Researcher: A helix-borne glutamate stands beside the strands and loops of this site on our target, an LSM domain protein. The binder is a nanobody, and both chains are numbered sequentially.

Target: MTYDEVKRFLHKKIIVTDIDGNRIKGIFTNTVSEYDTSSGKEEIELDAGKVFYGIPLDEIKDIIEIK

Starting nanobody: QVQLQESGGGLVQAGGSLRLSCAASERSDSVKTVGWFRQGPGKEREFAAAILLRLSTTYYADSVKGRFTISRDNDKNTVYLQMNSLKPDDTAVYYCAAREKKGVDGLSDENEYDYWGQGTQVTVSS

Co-folded model of the target and the binder:
């Protein structure tokens, strides 16, 4: 996905499905520039409570908002 | 059988930085995840960070988020933990571990990891 496709989900509780079919639940808290990520790619940051996920945009297949 | 070797530990002053390395003895297609765990004096071993090897999804414990960065070099079968803004509470033996189980569930659970390094000591002085 692209930044323009994901930005409407910022600060929402979401489920990300990655290109391998993993389902990752959390609050979309931030985007991280490609210069600040270990992947060298723009990522989204999910807060899942005790842990935080960094997910490259080009590894995201789909996003759904949940309550 | 994959063997893991940590390096890069040492003594550093608070506010300083260290980079840990975890080298695998051989490339293994069965390993899906590499993680870093740490055990401080008198404490239980706790999760710090993990990275998926097929994708680049990263995991961080709340206590290290924004200060630690996990990364990898596929050409060298090596995973790194860049540790910045170190605090005395970060003093621990740091272990790398490899997980064969596919998926993202349980990445912070040490019982999900199949292979473990011997550990490297990190000491942060005030």
């Amino acid at each position: 996905m692209t930044y323009d496709e994901v930005k409407r989900f910022l600060h929402k509780k979401i489920i990300v499905t990655d290109i391998d079919g993993n389902r990752i639940k959390g609050i979309f808290t931030n985007t991280v520039s490609e210069y600040d990520t270990s992947s060298g790619k723009e990522e989204i940051e999910l807060d899942a409570g005790k842990v935080f996920y960094g997910i490259p945009l080009d590894e995201i297949k789909d996003i759904i908002e949940i309550k | 059988q994959v063997q893991l070797q940590e390096s890069g530990g040492g003594l550093v002053q608070a506010g300083g930085s260290l980079r840990l390395s975890c080298a695998a003895s051989e490339r293994s297609d069965s390993v899906k995840t590499v993680g870093w765990f740490r055990q401080g004096p008198g404490k239980e071993r706790e999760f710090a960070a993990a990275i998926l090897l097929r994708l680049s999804t990263t995991y961080y414990a709340d206590s290290v988020k924004g200060r630690f960065t996990i990364s990898r070099d596929n050409d060298k079968n090596t995973v790194y933990l860049q540790m910045n803004s170190l605090k005395p509470d970060d003093t621990a033996v740091y272990y790398c571990a490899a997980r064969e189980k596919k998926g993202v569930d349980g990445l912070s659970d040490e019982n999900e990891y199949d292979y473990w390094g011997q550990g490297t000591q990190v000491t942060v002085s005030s």

How do they meet?

Modeller: Every structure and outcome here is predicted, and none is measured. In the binder's CDR2 loop, S56 makes a backbone hydrogen bond to that glutamate, E59, R54 forms a salt bridge with target D20, and L55 rests against target D18, I19, D20 and E59. Binder T58, Y60 and D62 pair backbones with target G54, F52 and K50, while V104 in CDR3 covers target N22 and I24.

Researcher: Would the binder mutations L55M+T57A+G103A strengthen its grip?

Modeller: No, they weaken the predicted grip, and no reliable binding arrangement emerges. Binder T57 and G103 only graze the target beforehand, so replacing the branched leucine beside target I19 with flexible methionine is a plausible cause, though not an isolated one.

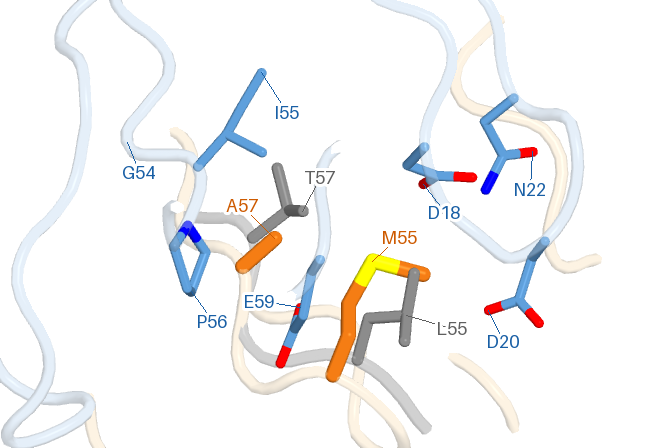
L55M+T57A near target D18, D20 and E59, with old side chains gray, new ones orange and target residues blue. These views use one predicted model apiece and draw its polar contacts as dashes; a bond that most other predictions lack is treated as absent in the text.

Researcher: Does L55R+S108I tighten or loosen the complex?

Modeller: It loosens the modelled complex, leaving the binder's placement uncertain. Arginine might seem suited to target D18, D20 and E59, but leucine's nonpolar fit may matter more than charge. Binder S108 starts with only a marginal contact to target V51.

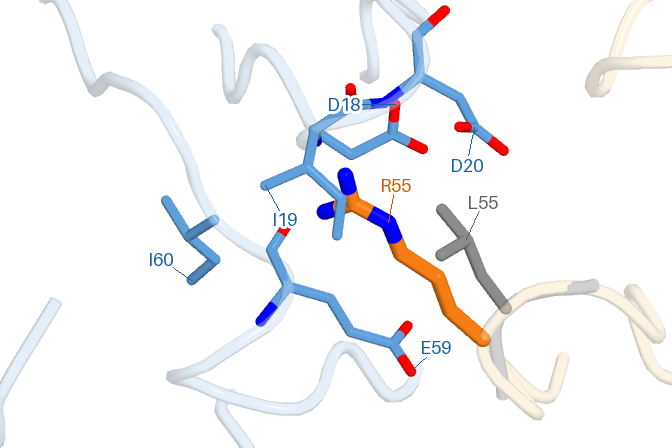
L55R, laid onto the earlier design's pose, by target D18, D20 and E59.

Researcher: Does L52D+L55A+S56D favour binding or disfavour it?

Modeller: It strongly disfavours predicted binding, and the new contacts cannot be trusted. Alanine removes most of binder L55's packing surface, and the added aspartates probably meet repulsion from this acidic part of the target.

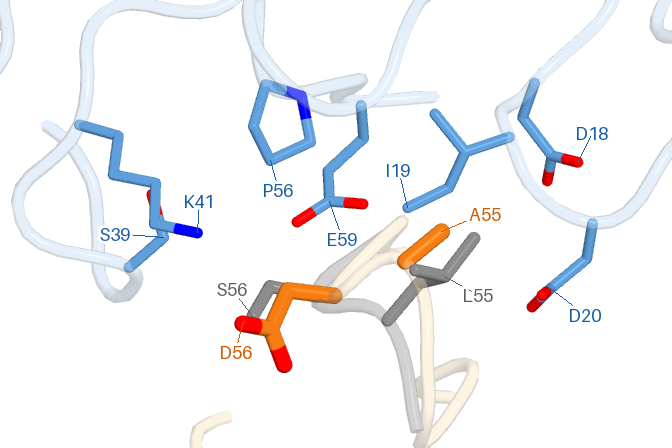
L55A+S56D beside target D18, D20, P56 and E59.

Researcher: Would swapping to R54L+Y59D improve our hit?

Modeller: No, a large setback is predicted, with no settled placement. Leucine cannot keep the salt bridge to target D20, and aspartate lacks the ring that lies against target Y53. Either loss could be responsible.

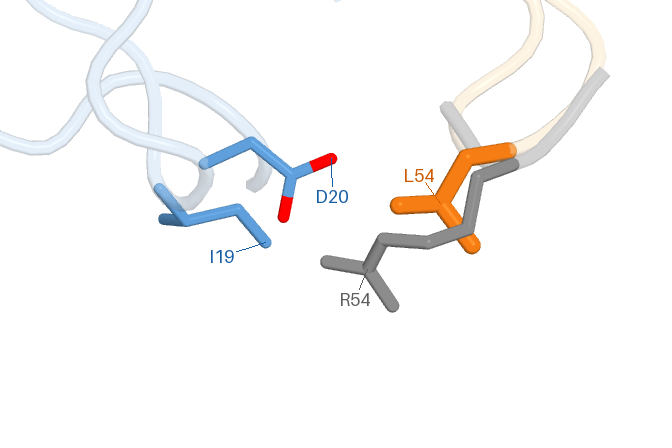
R54L, laid onto the earlier design's pose, near target I19 and D20.

Researcher: Would V31I+S56G+E112D give a firmer grip?

Modeller: No, the computed grip is weaker and its geometry unclear. Binder V31 and E112 have no lasting target contact to lose. Glycine could still make the backbone bond to target E59, but may leave CDR2 too flexible.

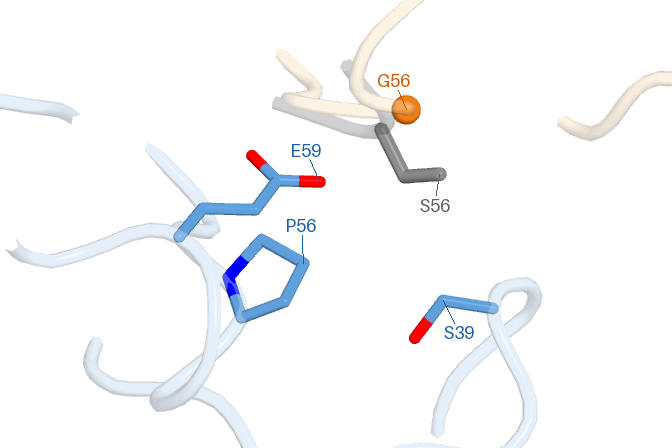
S56G beside target S39, P56 and E59.

Researcher: Is the complex tighter or looser with T57I+S108R?

Modeller: Much looser, in a prediction that cannot place the binder reliably. Binder T57 skims target I24, the stretch from Y53 to P56, and E59, so a larger side chain may crowd that space. The arginine introduced near target V51 could also contribute.

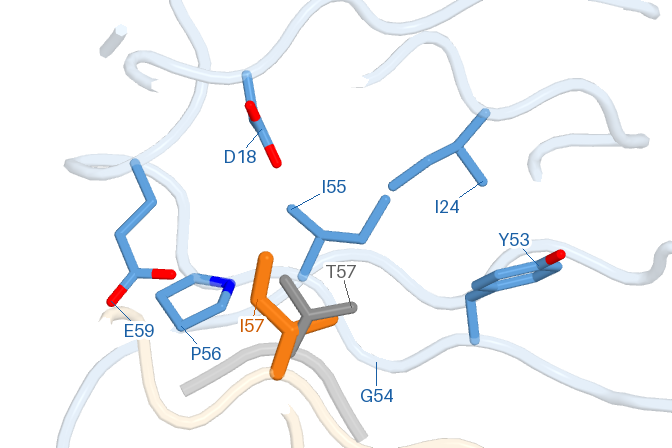
T57I, laid onto the earlier design's pose, among target I24, Y53, I55 and E59.

Researcher: Is binding favoured by T58H+Y59F?

Modeller: Yes, predicted binding improves, and this replaces the start as the best design so far. Binder H58 keeps the backbone pairing with target G54, lies against that residue, and hydrogen bonds to target E43, probably thanks to histidine's longer reach. Binder F59 still meets target Y53 without the hydroxyl, and binder T57 gains hydrogen bonds to target E59.

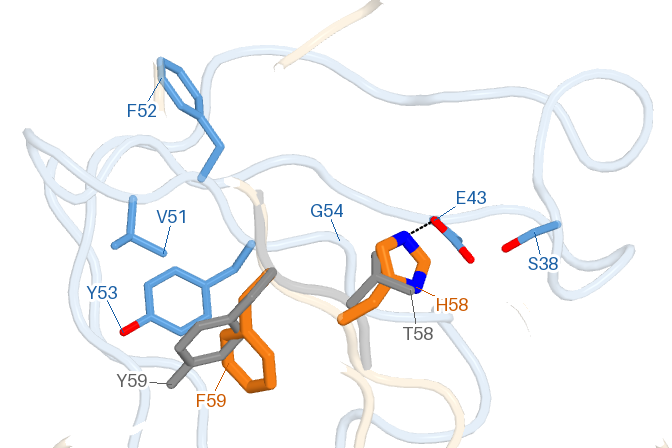
T58H+Y59F with target E43, Y53 and G54.

Researcher: Would adding K32H+T57G+V104I to that design improve it?

Modeller: Yes, an improvement is predicted, and all three carry forward. Binder G57 gives up threonine's hydrogen bonds to target E59, but neighbouring S56 gains one there and settles against target P56, perhaps because glycine lets the loop adjust. Binder I104 covers target N22 and I24 with a larger nonpolar group. Binder H32 makes no steady contact, and T69 loses its contact with target S38.

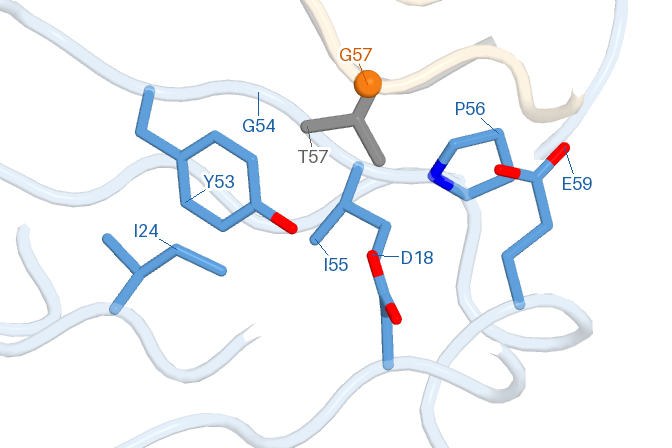
T57G near target Y53, G54, P56 and E59.

Researcher: Would L55E+S108E strengthen the hold on the target?

Modeller: No, the expected hold is far weaker, with no dependable arrangement. Glutamate at binder position 55 brings negative charge to where leucine meets target D18, D20 and E59, making repulsion a likely reason.

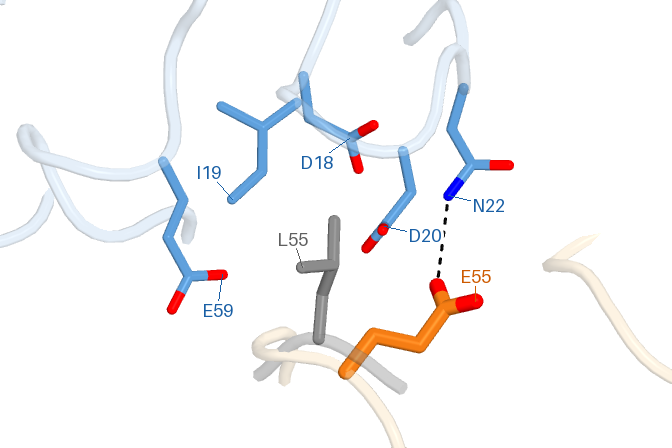
L55E among target D18, D20 and E59.

Researcher: Does H58T+F59Y+G103S tighten the complex or loosen it?

Modeller: It loosens the modelled complex greatly. Binder T58 retains the backbone pairing with target G54 but loses the bond to target E43, and binder S56 slips off target P56. Tyrosine meets target V51 and Y53 just as phenylalanine does here, and binder position 103 still only brushes target N22. That points to histidine's value without isolating it.

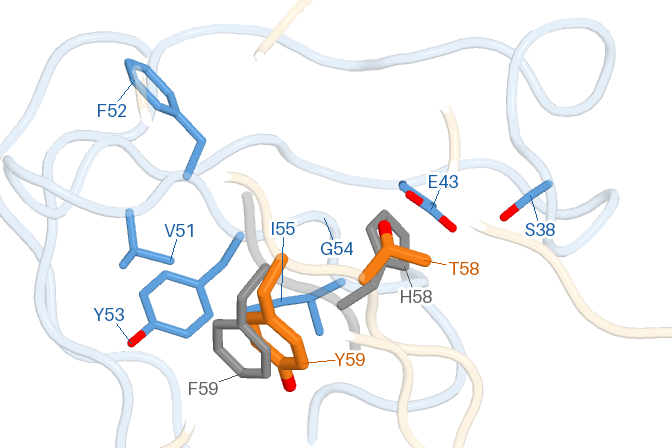
H58T+F59Y with target E43, V51, Y53 and G54.

Researcher: Does L55R+S56W favour binding?

Modeller: It heavily disfavours it in the prediction, and the interface is unresolved. The binder gives up both the leucine against target I19 and the serine hydroxyl near target E59, so this round cannot tell us whether tryptophan alone would fit.

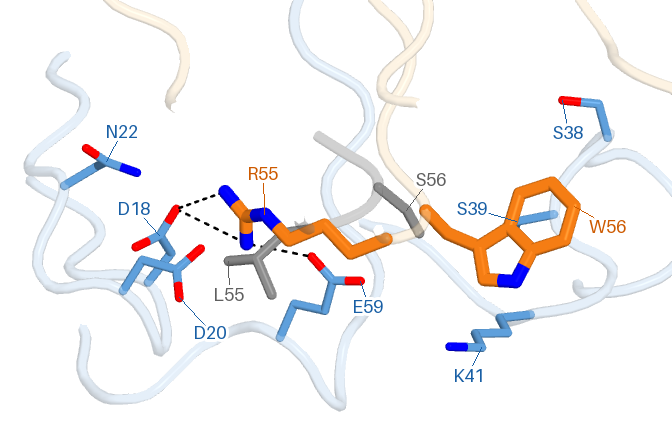
L55R+S56W near target D18, D20, S38 and E59.

Researcher: Would L55H+S56I+G57H improve on the best design so far?

Modeller: No, it is a major predicted setback, without a credible binding arrangement. Histidine puts a polar ring in leucine's place, isoleucine's side chain cannot hydrogen bond to target E59, and filling binder position 57 may crowd target G54.

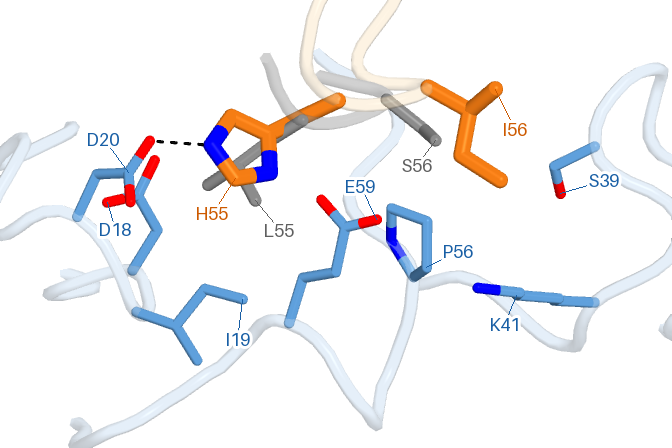
L55H+S56I beside target I19, D20, P56 and E59.

Researcher: Would G57T+I104L make the grip stronger?

Modeller: No, the computed grip is much weaker. Binder T57 regains its hydrogen bonds to target E59 and L104 still covers target N22 and I24, while binder F59 loses touch with target V51. These contacts do not readily explain so large a drop, and extra hydrogen bonds evidently guarantee nothing.

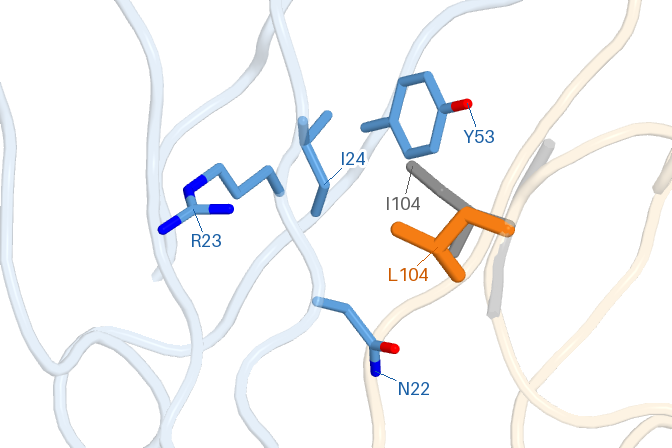
I104L beside target N22, R23 and I24.

Researcher: Does the complex tighten or loosen with L52R+S56L?

Modeller: It is predicted to loosen sharply, and the binder's position becomes doubtful. Leucine lacks serine's hydroxyl for target E59, while arginine may be too long where binder L52 only skirts target D18 and N22.

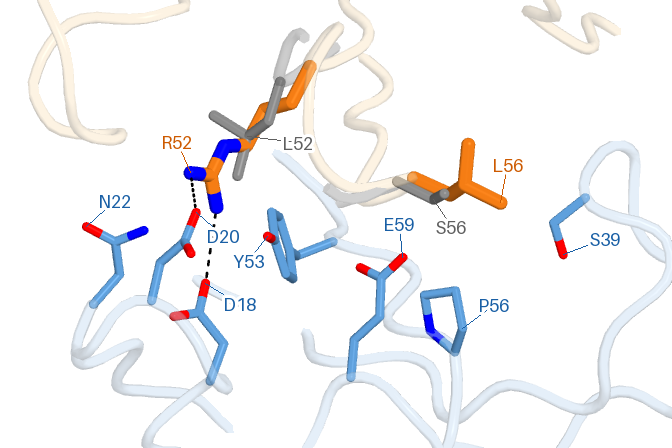
L52R+S56L near target D18, N22, P56 and E59.

Researcher: And does L52R+S56N favour or disfavour binding?

Modeller: It strongly disfavours modelled binding, again without a clear placement. Offering target E59 a polar asparagine brings no rescue, which casts suspicion on the shared L52R, although both rounds also remove the serine.

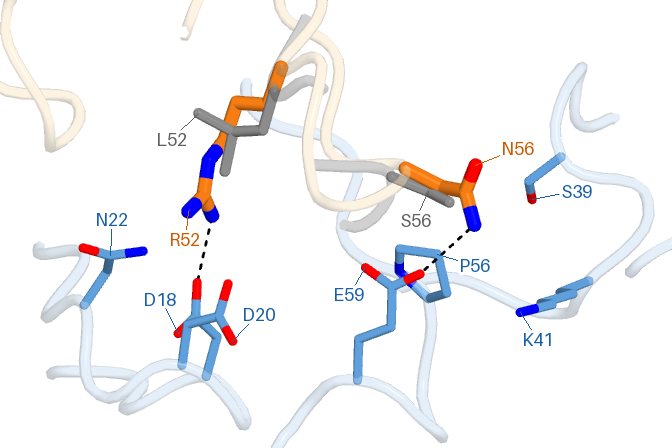
L52R+S56N near target D18, N22, S39 and E59.

Researcher: Would switching to R54P+L55H+G57N be an improvement?

Modeller: No, a severe setback is expected, and the contacts are indeterminate. Proline removes the charge that pairs with target D20 and restricts the backbone. With the leucine and glycine also replaced, CDR2 may no longer match the surface.

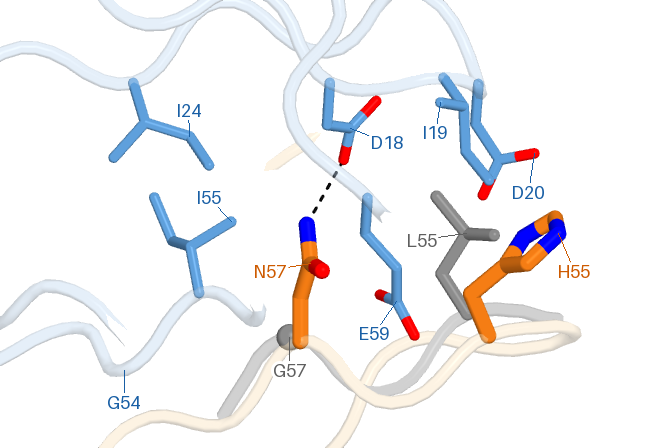
L55H+G57N among target D18, D20, G54 and E59.

Researcher: Would L55N+F59W strengthen binding?

Modeller: No, predicted binding is far weaker, with no convincing fit. Asparagine is close to leucine in size but polar, so it may sit poorly against target I19. Tryptophan may also be too broad for the spot by target V51 and Y53.

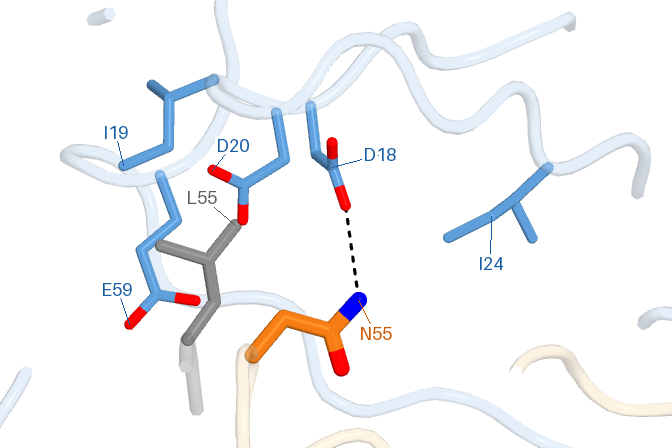
L55N beside target D18, I19, D20 and E59.

Researcher: Does L55F+S56K tighten or loosen the interface?

Modeller: The computed interface loosens greatly and has no well-defined geometry. Being nonpolar may not suffice at binder position 55 if the shape differs. Lysine could complement target E59 in charge, yet may not reproduce serine's close fit against target P56.

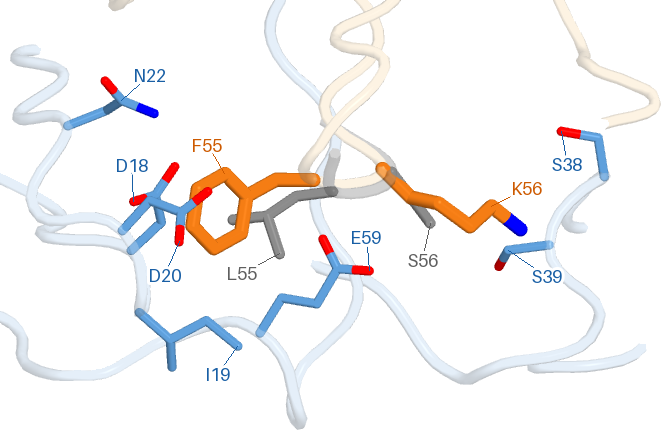
L55F+S56K, laid onto the earlier design's pose, near target I19, D20, S39 and E59.

Researcher: Is binding favoured or disfavoured by S56Y+S108T?

Modeller: It is favoured in the prediction, and both mutations are kept. Binder Y56 loses serine's side-chain bond to target E59 but retains the backbone bond and the contact with target P56. It also reaches target S38 and S39, lying against both and hydrogen bonding to the backbone and side chain of S38. Binder T108 merely grazes target V51, so tyrosine is the likelier contributor.

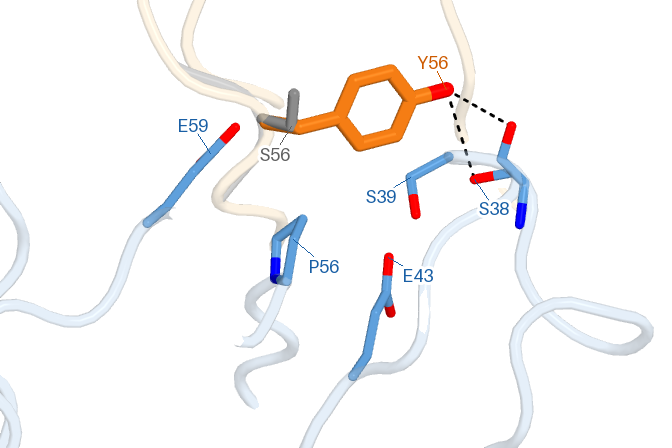
S56Y with target S38, S39, P56 and E59.

Researcher: Which design is best overall?

Modeller: The one carrying K32H+S56Y+T57G+T58H+Y59F+V104I+S108T. It is predicted to bind far better than the start, with a confidently modelled interface.

Final nanobody: QVQLQESGGGLVQAGGSLRLSCAASERSDSVHTVGWFRQGPGKEREFAAAILLRLYGHFYADSVKGRFTISRDNDKNTVYLQMNSLKPDDTAVYYCAAREKKGIDGLTDENEYDYWGQGTQVTVSS

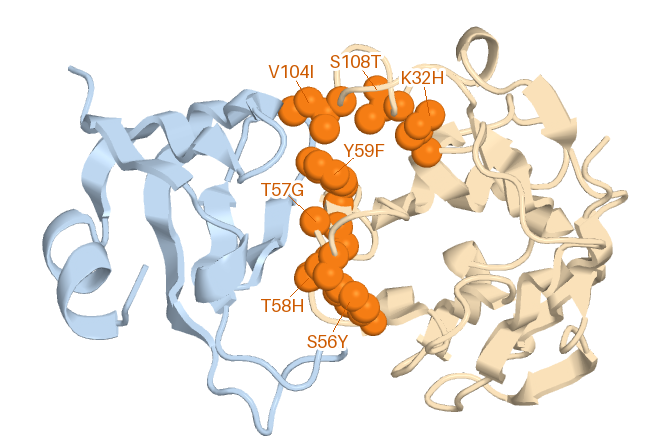
The whole final complex, with the target pale blue, the binder pale orange and side chains that differ from the start as orange spheres.

Researcher: So what does this target want from a binder?

Modeller: The predictions favour a binder that pairs its backbone along target K50, F52 and G54, with framework support. Binder F47 meets target V51, D62 and K65 lie against target F52, K65 forms a salt bridge with target E45, and the backbone of binder I70 bonds to target S38.

Side-chain preferences are inferences, since every round combines mutations. In CDR2, the predictions favour a positive R54 for target D20 and a branched, nonpolar L55 by target I19. Binder position 56 suits tyrosine, whose ring and hydroxyl reach the target's S38 loop, and position 57 suits glycine. Binder H58 supplies a hydrogen bond to target E43, F59 a ring for target Y53, and I104 a nonpolar cover for target N22 and I24.

They argue against adding negative charge near the target's acidic patch, or giving the binder bulk at position 57 or arginine at 52. Above all, they favour leaving binder L55 alone, since every variant replacing it fares worse, even when the new charge complements the target's.